# Minibinder design against a DUF6445 family protein

The target was a DUF6445 family protein from Xanthomonadaceae.

Target sequence: MGERLRPAPPPQSHAKFRITLAGDTGRAKVHIDKAHWSGVLYLSRPEDCRGGTEFFRHLPTQSDRAPMTDEELAAAGFASQEQMYREIVSKHTLDDSKWEMTMRVPMRFNRLLMLRPWMWHTAGEAFGNSLEDGRLVYLLFFEVA

Starting binder sequence: MQEKLQEKAKKILKEYESEVEVIVVKGDGRIYIYIMLSIGKTDISKEKITQFALDVLDEVLKQ

Predicted structure:
Amino acid sequence: MGERLRPAPPPQSHAKFRITLAGDTGRAKVHIDKAHWSGVLYLSRPEDCRGGTEFFRHLPTQSDRAPMTDEELAAAGFASQEQMYREIVSKHTLDDSKWEMTMRVPMRFNRLLMLRPWMWHTAGEAFGNSLEDGRLVYLLFFEVA
Amino acid sequence: MQEKLQEKAKKILKEYESEVEVIVVKGDGRIYIYIMLSIGKTDISKEKITQFALDVLDEVLKQ
Repeated sequence: MGERLRPAPPPQSHAKFRITLAGDTGRAKVHIDKAHWSGVLYLSRPEDCRGGTEFFRHLPTQSDRAPMTDEELAAAGFASQEQMYREIVSKHTLDDSKWEMTMRVPMRFNRLLMLRPWMWHTAGEAFGNSLEDGRLVYLLFFEVA
Repeated sequence: MQEKLQEKAKKILKEYESEVEVIVVKGDGRIYIYIMLSIGKTDISKEKITQFALDVLDEVLKQ
């Protein structure tokens, strides 16, 4: 009962659809979201579903999540979230050698995934060639009210 | 584009019998899996899906 939640306001993409296709490669992969809870409703057709949301351990820091509070940041050797983001996410997001997958939630039609957005994660494999067979999701973001 | 995606999603949800499966990844990787069966079709209106997600989180956070 410690959390009262509300939809995250713009510019965060609460209640928005997203489609990605197999050609959407080379984007930032491992990331965190600016929210208290993130949600993904998987809506691709059952026969098209692939991949899923992936979670990682950051090997250089031996962490499963980003430090968020000032105390956590200081203990990890960062002066600010901006520095941490630059030195971990901006620097390593595409460098597979820095990450070890710890879990994947497979994409399945009509599965709702709720996750802590400060965990290191990816959207997983993009697939399909069109609106019909692509990776279709509905996004939810919540903040503390 | 949002309108096209919404229409596509509505078609898919009508074509298949709705069964919402919820997975919550909480804290340091702990997973709570909740499976809820819907008698009707999943409603992706902003208001209803938002409230559904809030109800799920309230249930999980009680534990």

All structures and outcomes here were computed, and none was tested experimentally.

## The strand and the second helix

The first variant was V20I+I23Y+T50D. In the binder's first strand, Val20 grazed the target's Asn110, while Ile23 lay against target Arg111 and Leu113 and paired its backbone with Leu112 and Met114. Thr50, in the second helix, hydrogen-bonded to target His14 and touched Phe142. The predicted loss was large, and the starting design remained the running best. The binder could not be placed with confidence, leaving no contacts to explain why.

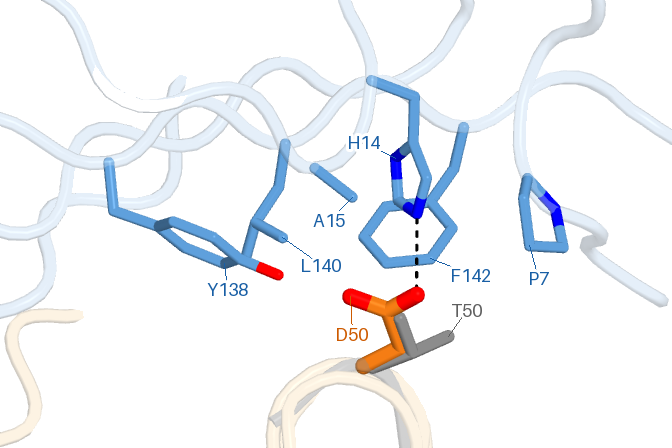
T50D near target His14 and Phe142, with the old side chain in gray, the new one in orange and target residues in blue. Throughout, dashed lines are the polar contacts of just the one model drawn; the text counts only contacts that most of the models share.

In E19L+I44R+K46P+L54F, the binder's loop residues Glu19 and Ile44 had met target Asn110 and Phe17, respectively. In the second helix, Lys46 had touched target Ala15, and Leu54 had touched target Leu5 and Phe142. The swaps were expected to hurt badly. Leu19 and Phe54 kept the old contacts, but Arg44 turned to target Asn110, Pro46 left Ala15, and the binder's Gln2 lost its contacts. Removing a hydrophobic partner from target Phe17 may have contributed.

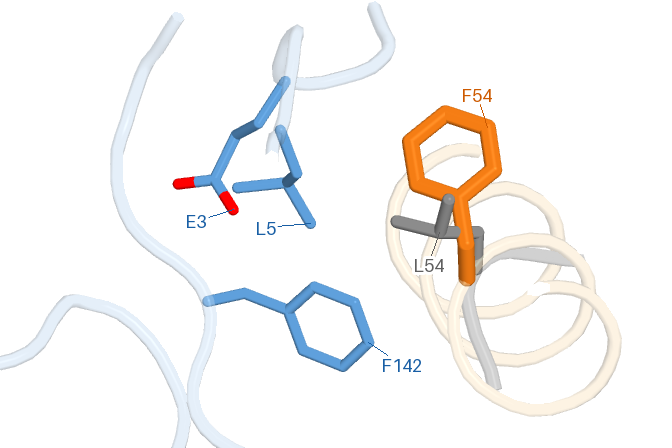
L54F beside target Glu3, Leu5 and Phe142.

## The first helix and the loop after it

L5F+Y16G changed the binder's Leu5, which sat among target Phe17, Ile19, Leu131 and Leu136, and Tyr16, which covered target Pro46 and Phe109 and hydrogen-bonded to Glu47. A large predicted loss followed. Phe5 kept the same neighbors, but Gly16 made only a backbone hydrogen bond to target Asn110, and the binder's Gln2 again let go. Losing the tyrosine ring was a plausible cause, as was crowding at position 5.

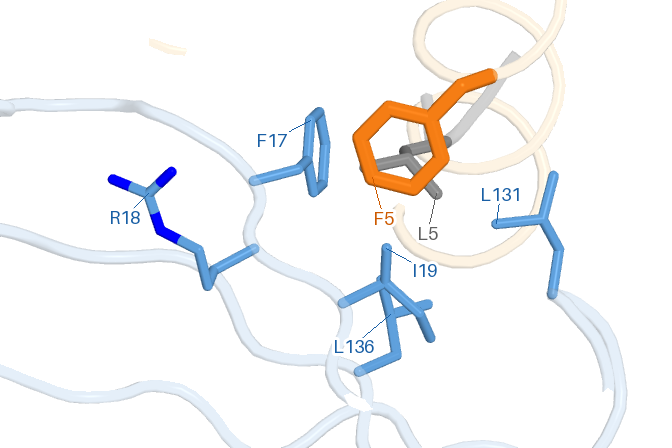
L5F among target Phe17, Ile19, Leu131 and Leu136.

## Across the two helices

K41A+T50D+F52L altered a loop lysine with no steady target contact, the threonine beside target His14 and Phe142, and a second-helix phenylalanine resting on target Leu112. This was a predicted gain and became the running best. Asp50 kept the hydrogen bond to His14, Leu52 only brushed Leu112, Ala41 made no steady contact, and the binder's Ile44 reached target Leu43. A carboxylate can suit a histidine partner, but the contacts did not clearly account for the gain.

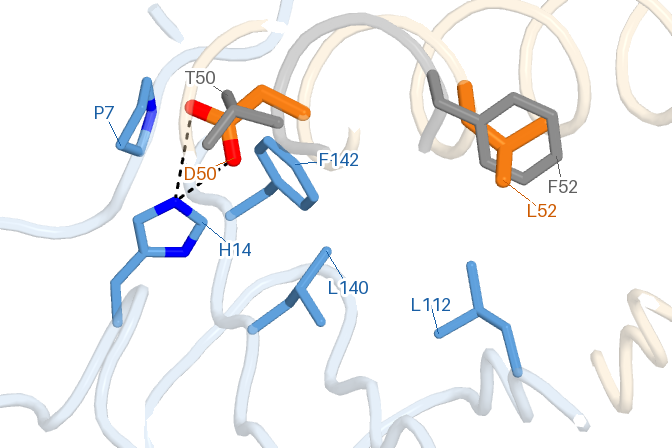
T50D and F52L with target His14, Leu112 and Phe142.

Next came L5Y+L13Y+I23N+L61K. The binder's Leu5 had nestled by target Phe17 and Ile19, Leu13 by Leu43 and Phe109, Ile23 by Arg111 and Leu113, and Leu61 by Glu3. The combination was expected to hurt severely, and no reliable complex emerged. Every swap replaced an aliphatic side chain with a bulkier or more polar one, so the blame could not be divided.

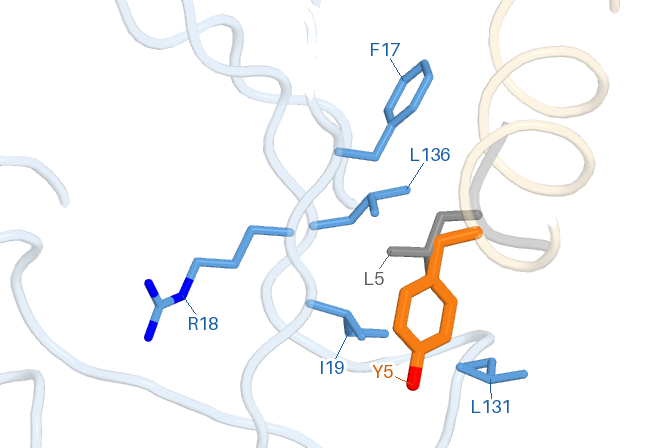
L5Y with target Phe17, Ile19 and Leu136.

L13M+I49E replaced the first-helix leucine against target Leu43 and Phe109 and the second-helix isoleucine against target Tyr138 and Leu140. It came out as a predicted loss. Met13 kept both partners, whereas Glu49 retained Tyr138 and lost Leu140. A charge probably fitted that hydrophobic patch poorly, and a new salt bridge from binder Glu15 to target Arg45 did not compensate.

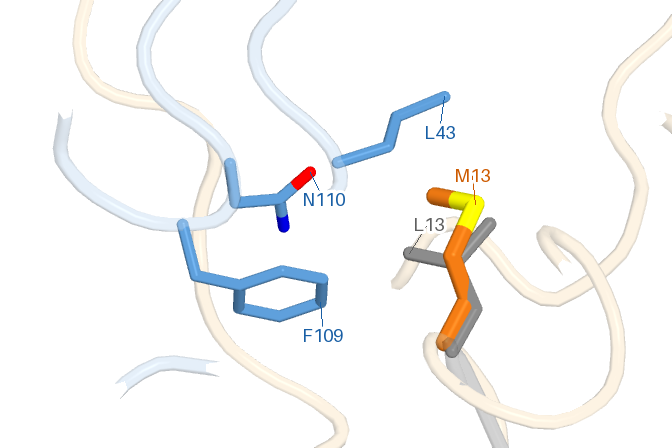
L13M beside target Leu43 and Phe109.

## The strand and its surroundings

L13A+Y16E+I23V+K46V involved the binder's Leu13 and Tyr16, both on target Phe109, Ile23 on target Arg111 and Leu113, and Lys46 on target Ala15. These swaps were expected to hurt. Val23 preserved the strand contacts and Val46 moved to target Tyr138. Ala13 hardly reached Phe109, and Glu16 put a negative charge near target Glu47, where tyrosine had made a hydrogen bond. Poorer coverage and charge repulsion were likely contributors.

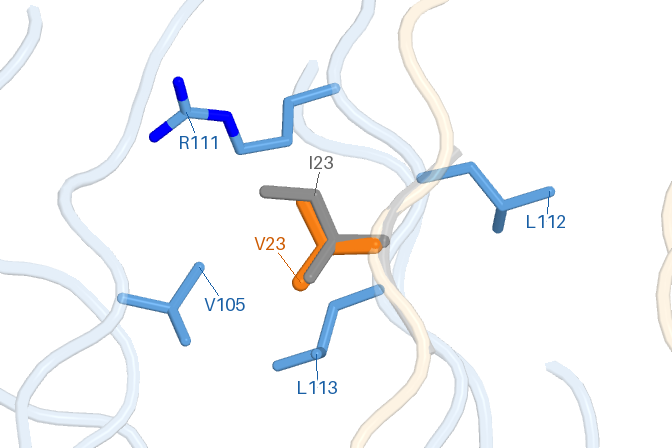
I23V with target Val105, Arg111 and Leu113.

Before Q6K+V20I+I23Y+T42I, the binder's Gln6 touched target Phe17, Val20 skimmed Asn110 and Leu112, and Ile23 lay on Arg111 and Leu113. Thr42, in a loop, had no steady partner. The variant was expected to help, and all its swaps were carried forward. Tyr23 kept the backbone pairing, reached target Val105 and hydrogen-bonded to Arg111. Lys6 stayed on target Phe17, Ile20 settled against Asn110, and Ile42 grazed it.

Tyrosine's ring and hydroxyl plausibly suited this mix of hydrophobic and charged neighbors, though the swap was not isolated. The running best now held all the swaps of the first variant, so their effect appeared to depend on the surrounding sequence.

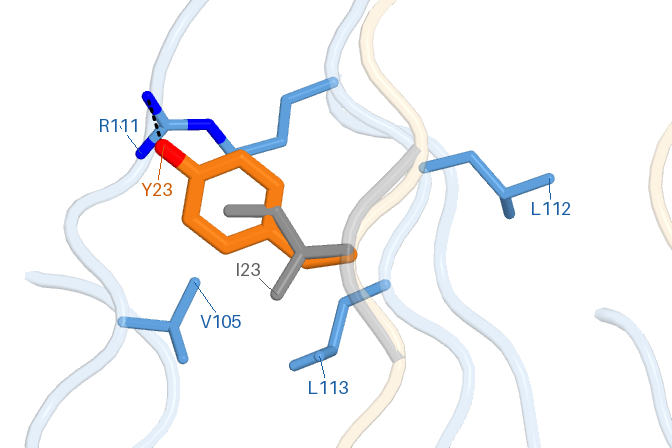
I23Y against target Val105, Arg111 and Leu113.

A9G+E21G+L54M+L57Y changed the binder's Ala9, on target Phe17, and Glu21, which formed salt bridges with target Arg108 and Arg111. It also changed Leu54, on target Leu5 and Phe142, and Leu57, on target Trp37 and Met114. The result was a steep predicted loss with no dependable binding arrangement. Glycine cannot form those salt bridges and tends to loosen both helices and strands, which may have mattered.

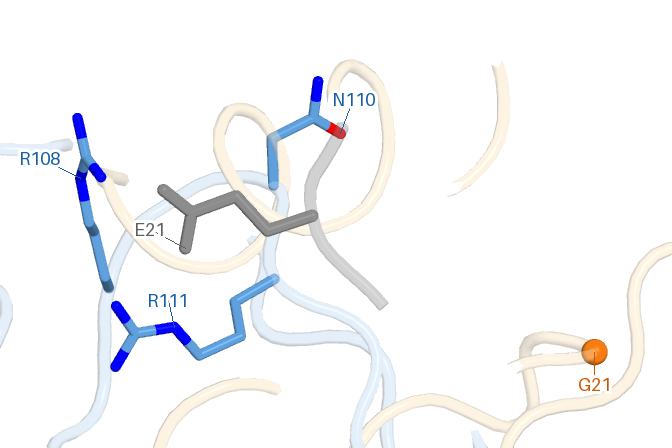
E21G near target Arg108, Asn110 and Arg111, with the variant overlaid on the earlier design's position.

M1H+Y23E swapped the binder's first residue, which had no steady contact, and the tyrosine against target Val105, Arg111 and Leu113. It was expected to hurt greatly. His1 likewise found no partner, while Glu23 kept only the backbone pairing and made no salt bridge to Arg111. The binder's Val25, Lys26 and Ile31 also lost contacts. The likeliest reading was that position 23 needed hydrophobic bulk more than a charge complementary to arginine.

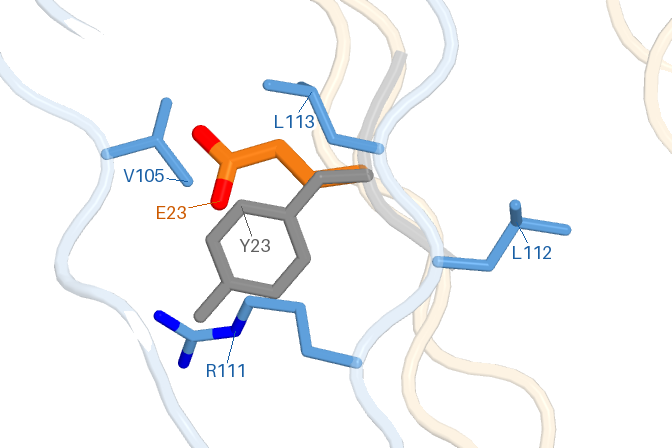
Y23E with target Val105, Arg111 and Leu113.

E19R+I20A+D50E altered two binder residues beside target Asn110, Glu19 lightly and Ile20 more firmly in contact, along with Asp50 at target His14 and Phe142. A predicted loss resulted. Arg19 and Ala20 only brushed Asn110, and Glu50 kept both partners. Alanine's smaller size and weaker strand preference might have played a part, but the contacts changed little.

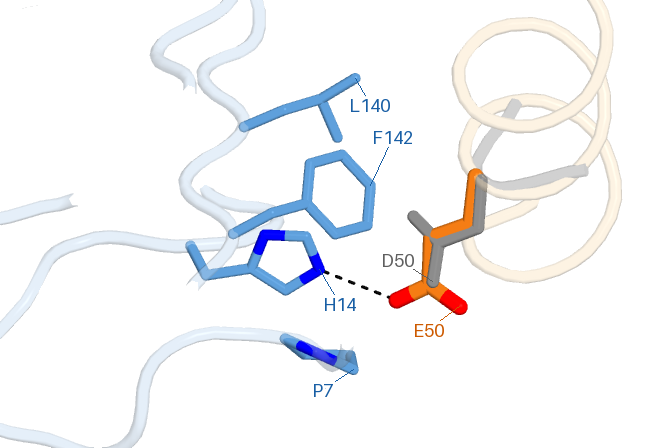
D50E beside target His14 and Phe142.

## The helical faces and their edges

In A9P+I12V+D58T, the binder's Ala9 had touched target Phe17, Ile12 had touched Arg45 and Phe109, and Asp58 had just reached Glu3. The predicted loss was large, and the binder's placement became uncertain. Proline lacks the backbone NH that a helix needs, so Pro9 may have distorted the first helix.

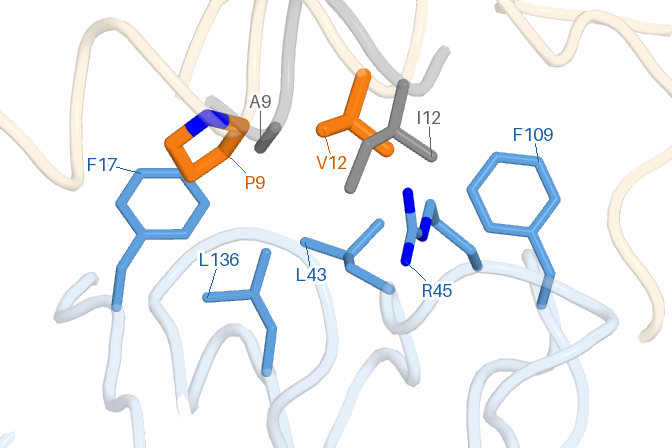
I12V and A9P near target Phe17, Arg45 and Phe109.

Q2I+E21H+I44L replaced the binder's Gln2, which hydrogen-bonded to the backbone of target Phe17, Ile44, which leaned on that residue, and Glu21, the partner of target Arg108 and Arg111. This set was expected to hurt heavily and gave no trustworthy complex. Isoleucine cannot make glutamine's side-chain hydrogen bond and histidine lacks glutamate's negative charge, so the loss of polar anchors was a possible cause.

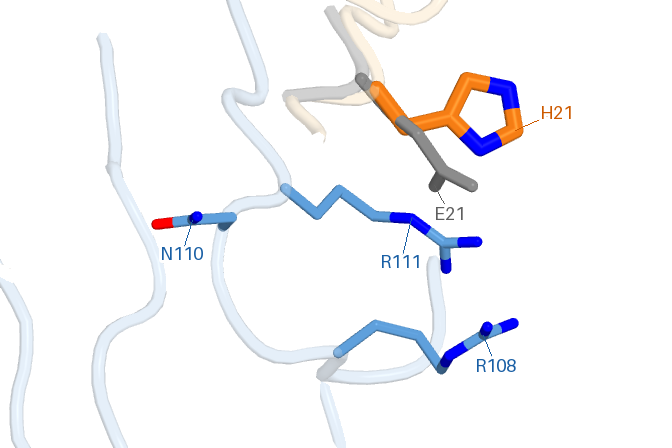
E21H near target Arg108, Asn110 and Arg111.

K46R+I49K changed the second helix where Lys46 met target Ala15 and Ile49 met target Tyr138 and Leu140. The pair was expected to hurt. Arg46 stayed on Ala15, but Lys49 lost Leu140, just as glutamate had. With either charge giving the same pattern, this position seemed to need a hydrophobic side chain.

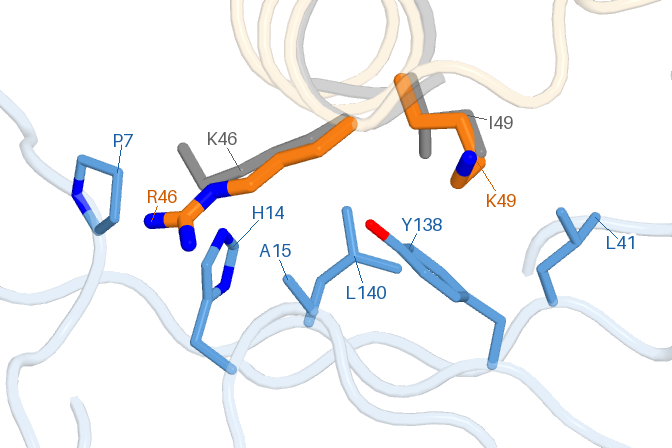
K46R and I49K with target Ala15, Tyr138 and Leu140.

Q2Y+K4W+L5W targeted the start of the first helix. There, Gln2 bonded to target Phe17, Lys4 skimmed Leu131, and Leu5 sat among Phe17, Arg18, Ile19 and Leu136. It brought a large predicted loss, with no convincing placement of the binder. The rings may have been too bulky, consistent with the earlier variants carrying phenylalanine or tyrosine at position 5.

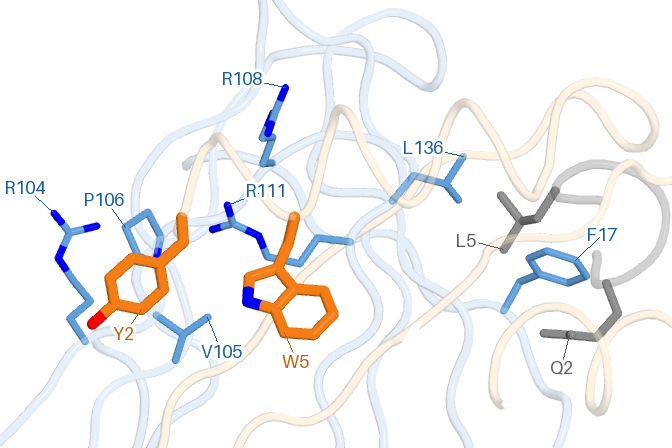
L5W and Q2Y with target Phe17, Arg111 and Leu136, with the variant overlaid on the earlier design's position.

## The loops and the second helix

I20V+L37P restored valine where the binder's Ile20 touched target Asn110, and changed a loop leucine with no steady contact. The variant gave a predicted gain and took over as the running best. Val20 lightly touched target Asn110 and Leu112, and the binder's Glu19 regained a backbone hydrogen bond to Asn110. Pro37 made no steady contact. It may have stiffened its loop, but neither swap could be credited alone.

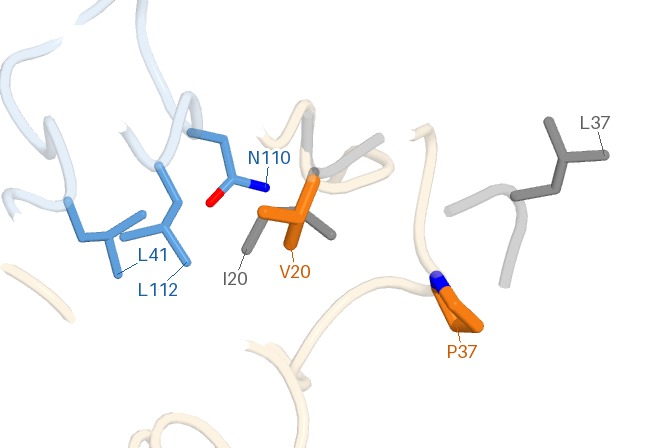
I20V and L37P with target Leu41, Asn110 and Leu112.

E19D+L57D shortened that glutamate by target Asn110 and replaced the second-helix leucine lying on target Trp37 and Met114. The predicted loss was severe. Asp19 lost the backbone bond. Asp57 left its hydrophobic partners and hydrogen-bonded to the backbone of target Glu3, close to that residue's negative charge. Lost packing and repulsion probably outweighed the new bond.

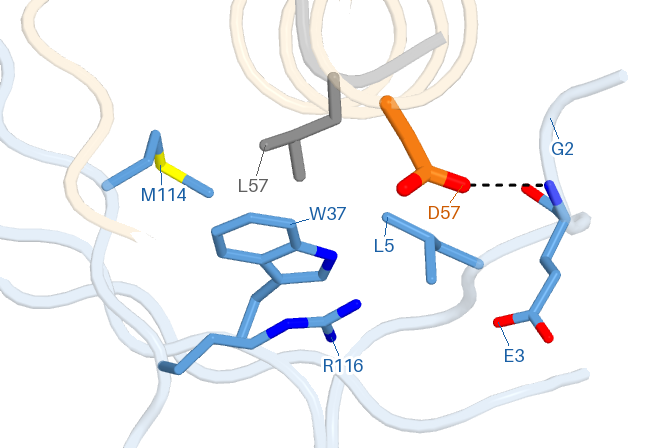
L57D near target Glu3, Trp37 and Met114.

In K8L+V24I+D50K+L54M, the binder's Lys8 had formed a salt bridge with target Glu132, and Val24 had touched target Trp37. Asp50 had bonded to target His14, and Leu54 had rested on target Leu5 and Phe142. The swaps were expected to hurt substantially. Leu8 traded the salt bridge for contact with target Leu136, and Ile24 stayed on Trp37. Neither Lys50 nor Met54 held a steady contact, suggesting that the second helix had lost part of its grip.

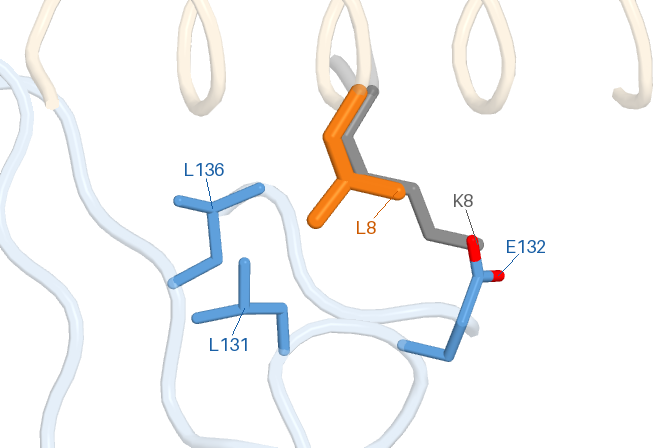
K8L with target Leu131, Glu132 and Leu136.

## The whole interface

The best design overall came from the I20V+L37P variant and differed from the start by Q6K+I23Y+L37P+K41A+T42I+T50D+F52L. It was a large predicted gain over the start, with a confidently modelled interface.

Final binder sequence: MQEKLKEKAKKILKEYESEVEVYVVKGDGRIYIYIMPSIGAIDISKEKIDQLALDVLDEVLKQ

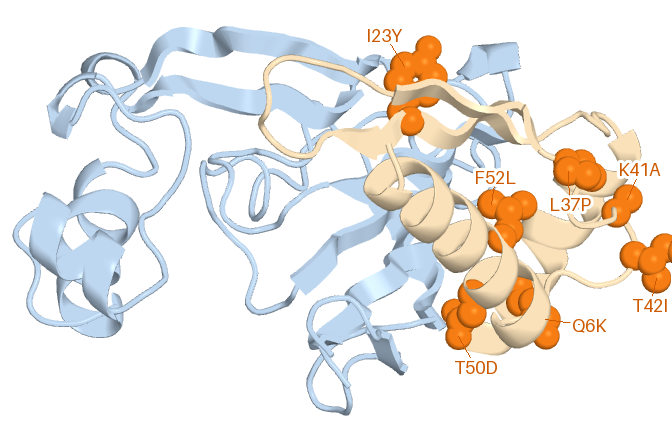
The final complex, with the target in pale blue, the binder in pale orange and side chains that differ from the start as orange spheres.

## What the target wanted

Because swaps always came in groups, the preferences at single positions were inferences. The predictions favored a binder strand whose backbone paired with the target from Asn110 to Arg116. It carried glutamate at position 21 for target Arg111, a hydrophobic or aromatic residue at 23 (tyrosine in the best design), and valine at 25 against target Phe55, Met103 and Met119.

Along the first helix and the following loop, they favored Gln2 bonding to target Phe17, Leu5 and Ala9 fitting beside that ring, and Lys8 pairing with target Glu132. The binder's Ile12, Leu13 and Tyr16 covered target Phe109.

On the second helix, they favored aliphatic side chains: Ile49 on target Tyr138 and Leu140, Leu54 on target Leu5 and Phe142, and Leu57 on target Trp37 and Met114. Position 50 needed a hydrogen-bond partner for target His14, with aspartate in the best design.

The predictions argued against aromatic rings at binder position 5, glycine or proline at 9, and loss of the acid at 21 or the ring at 16. They also disfavored either charge at 49, lysine at 50, and acidic residues at 16, 23 or 57.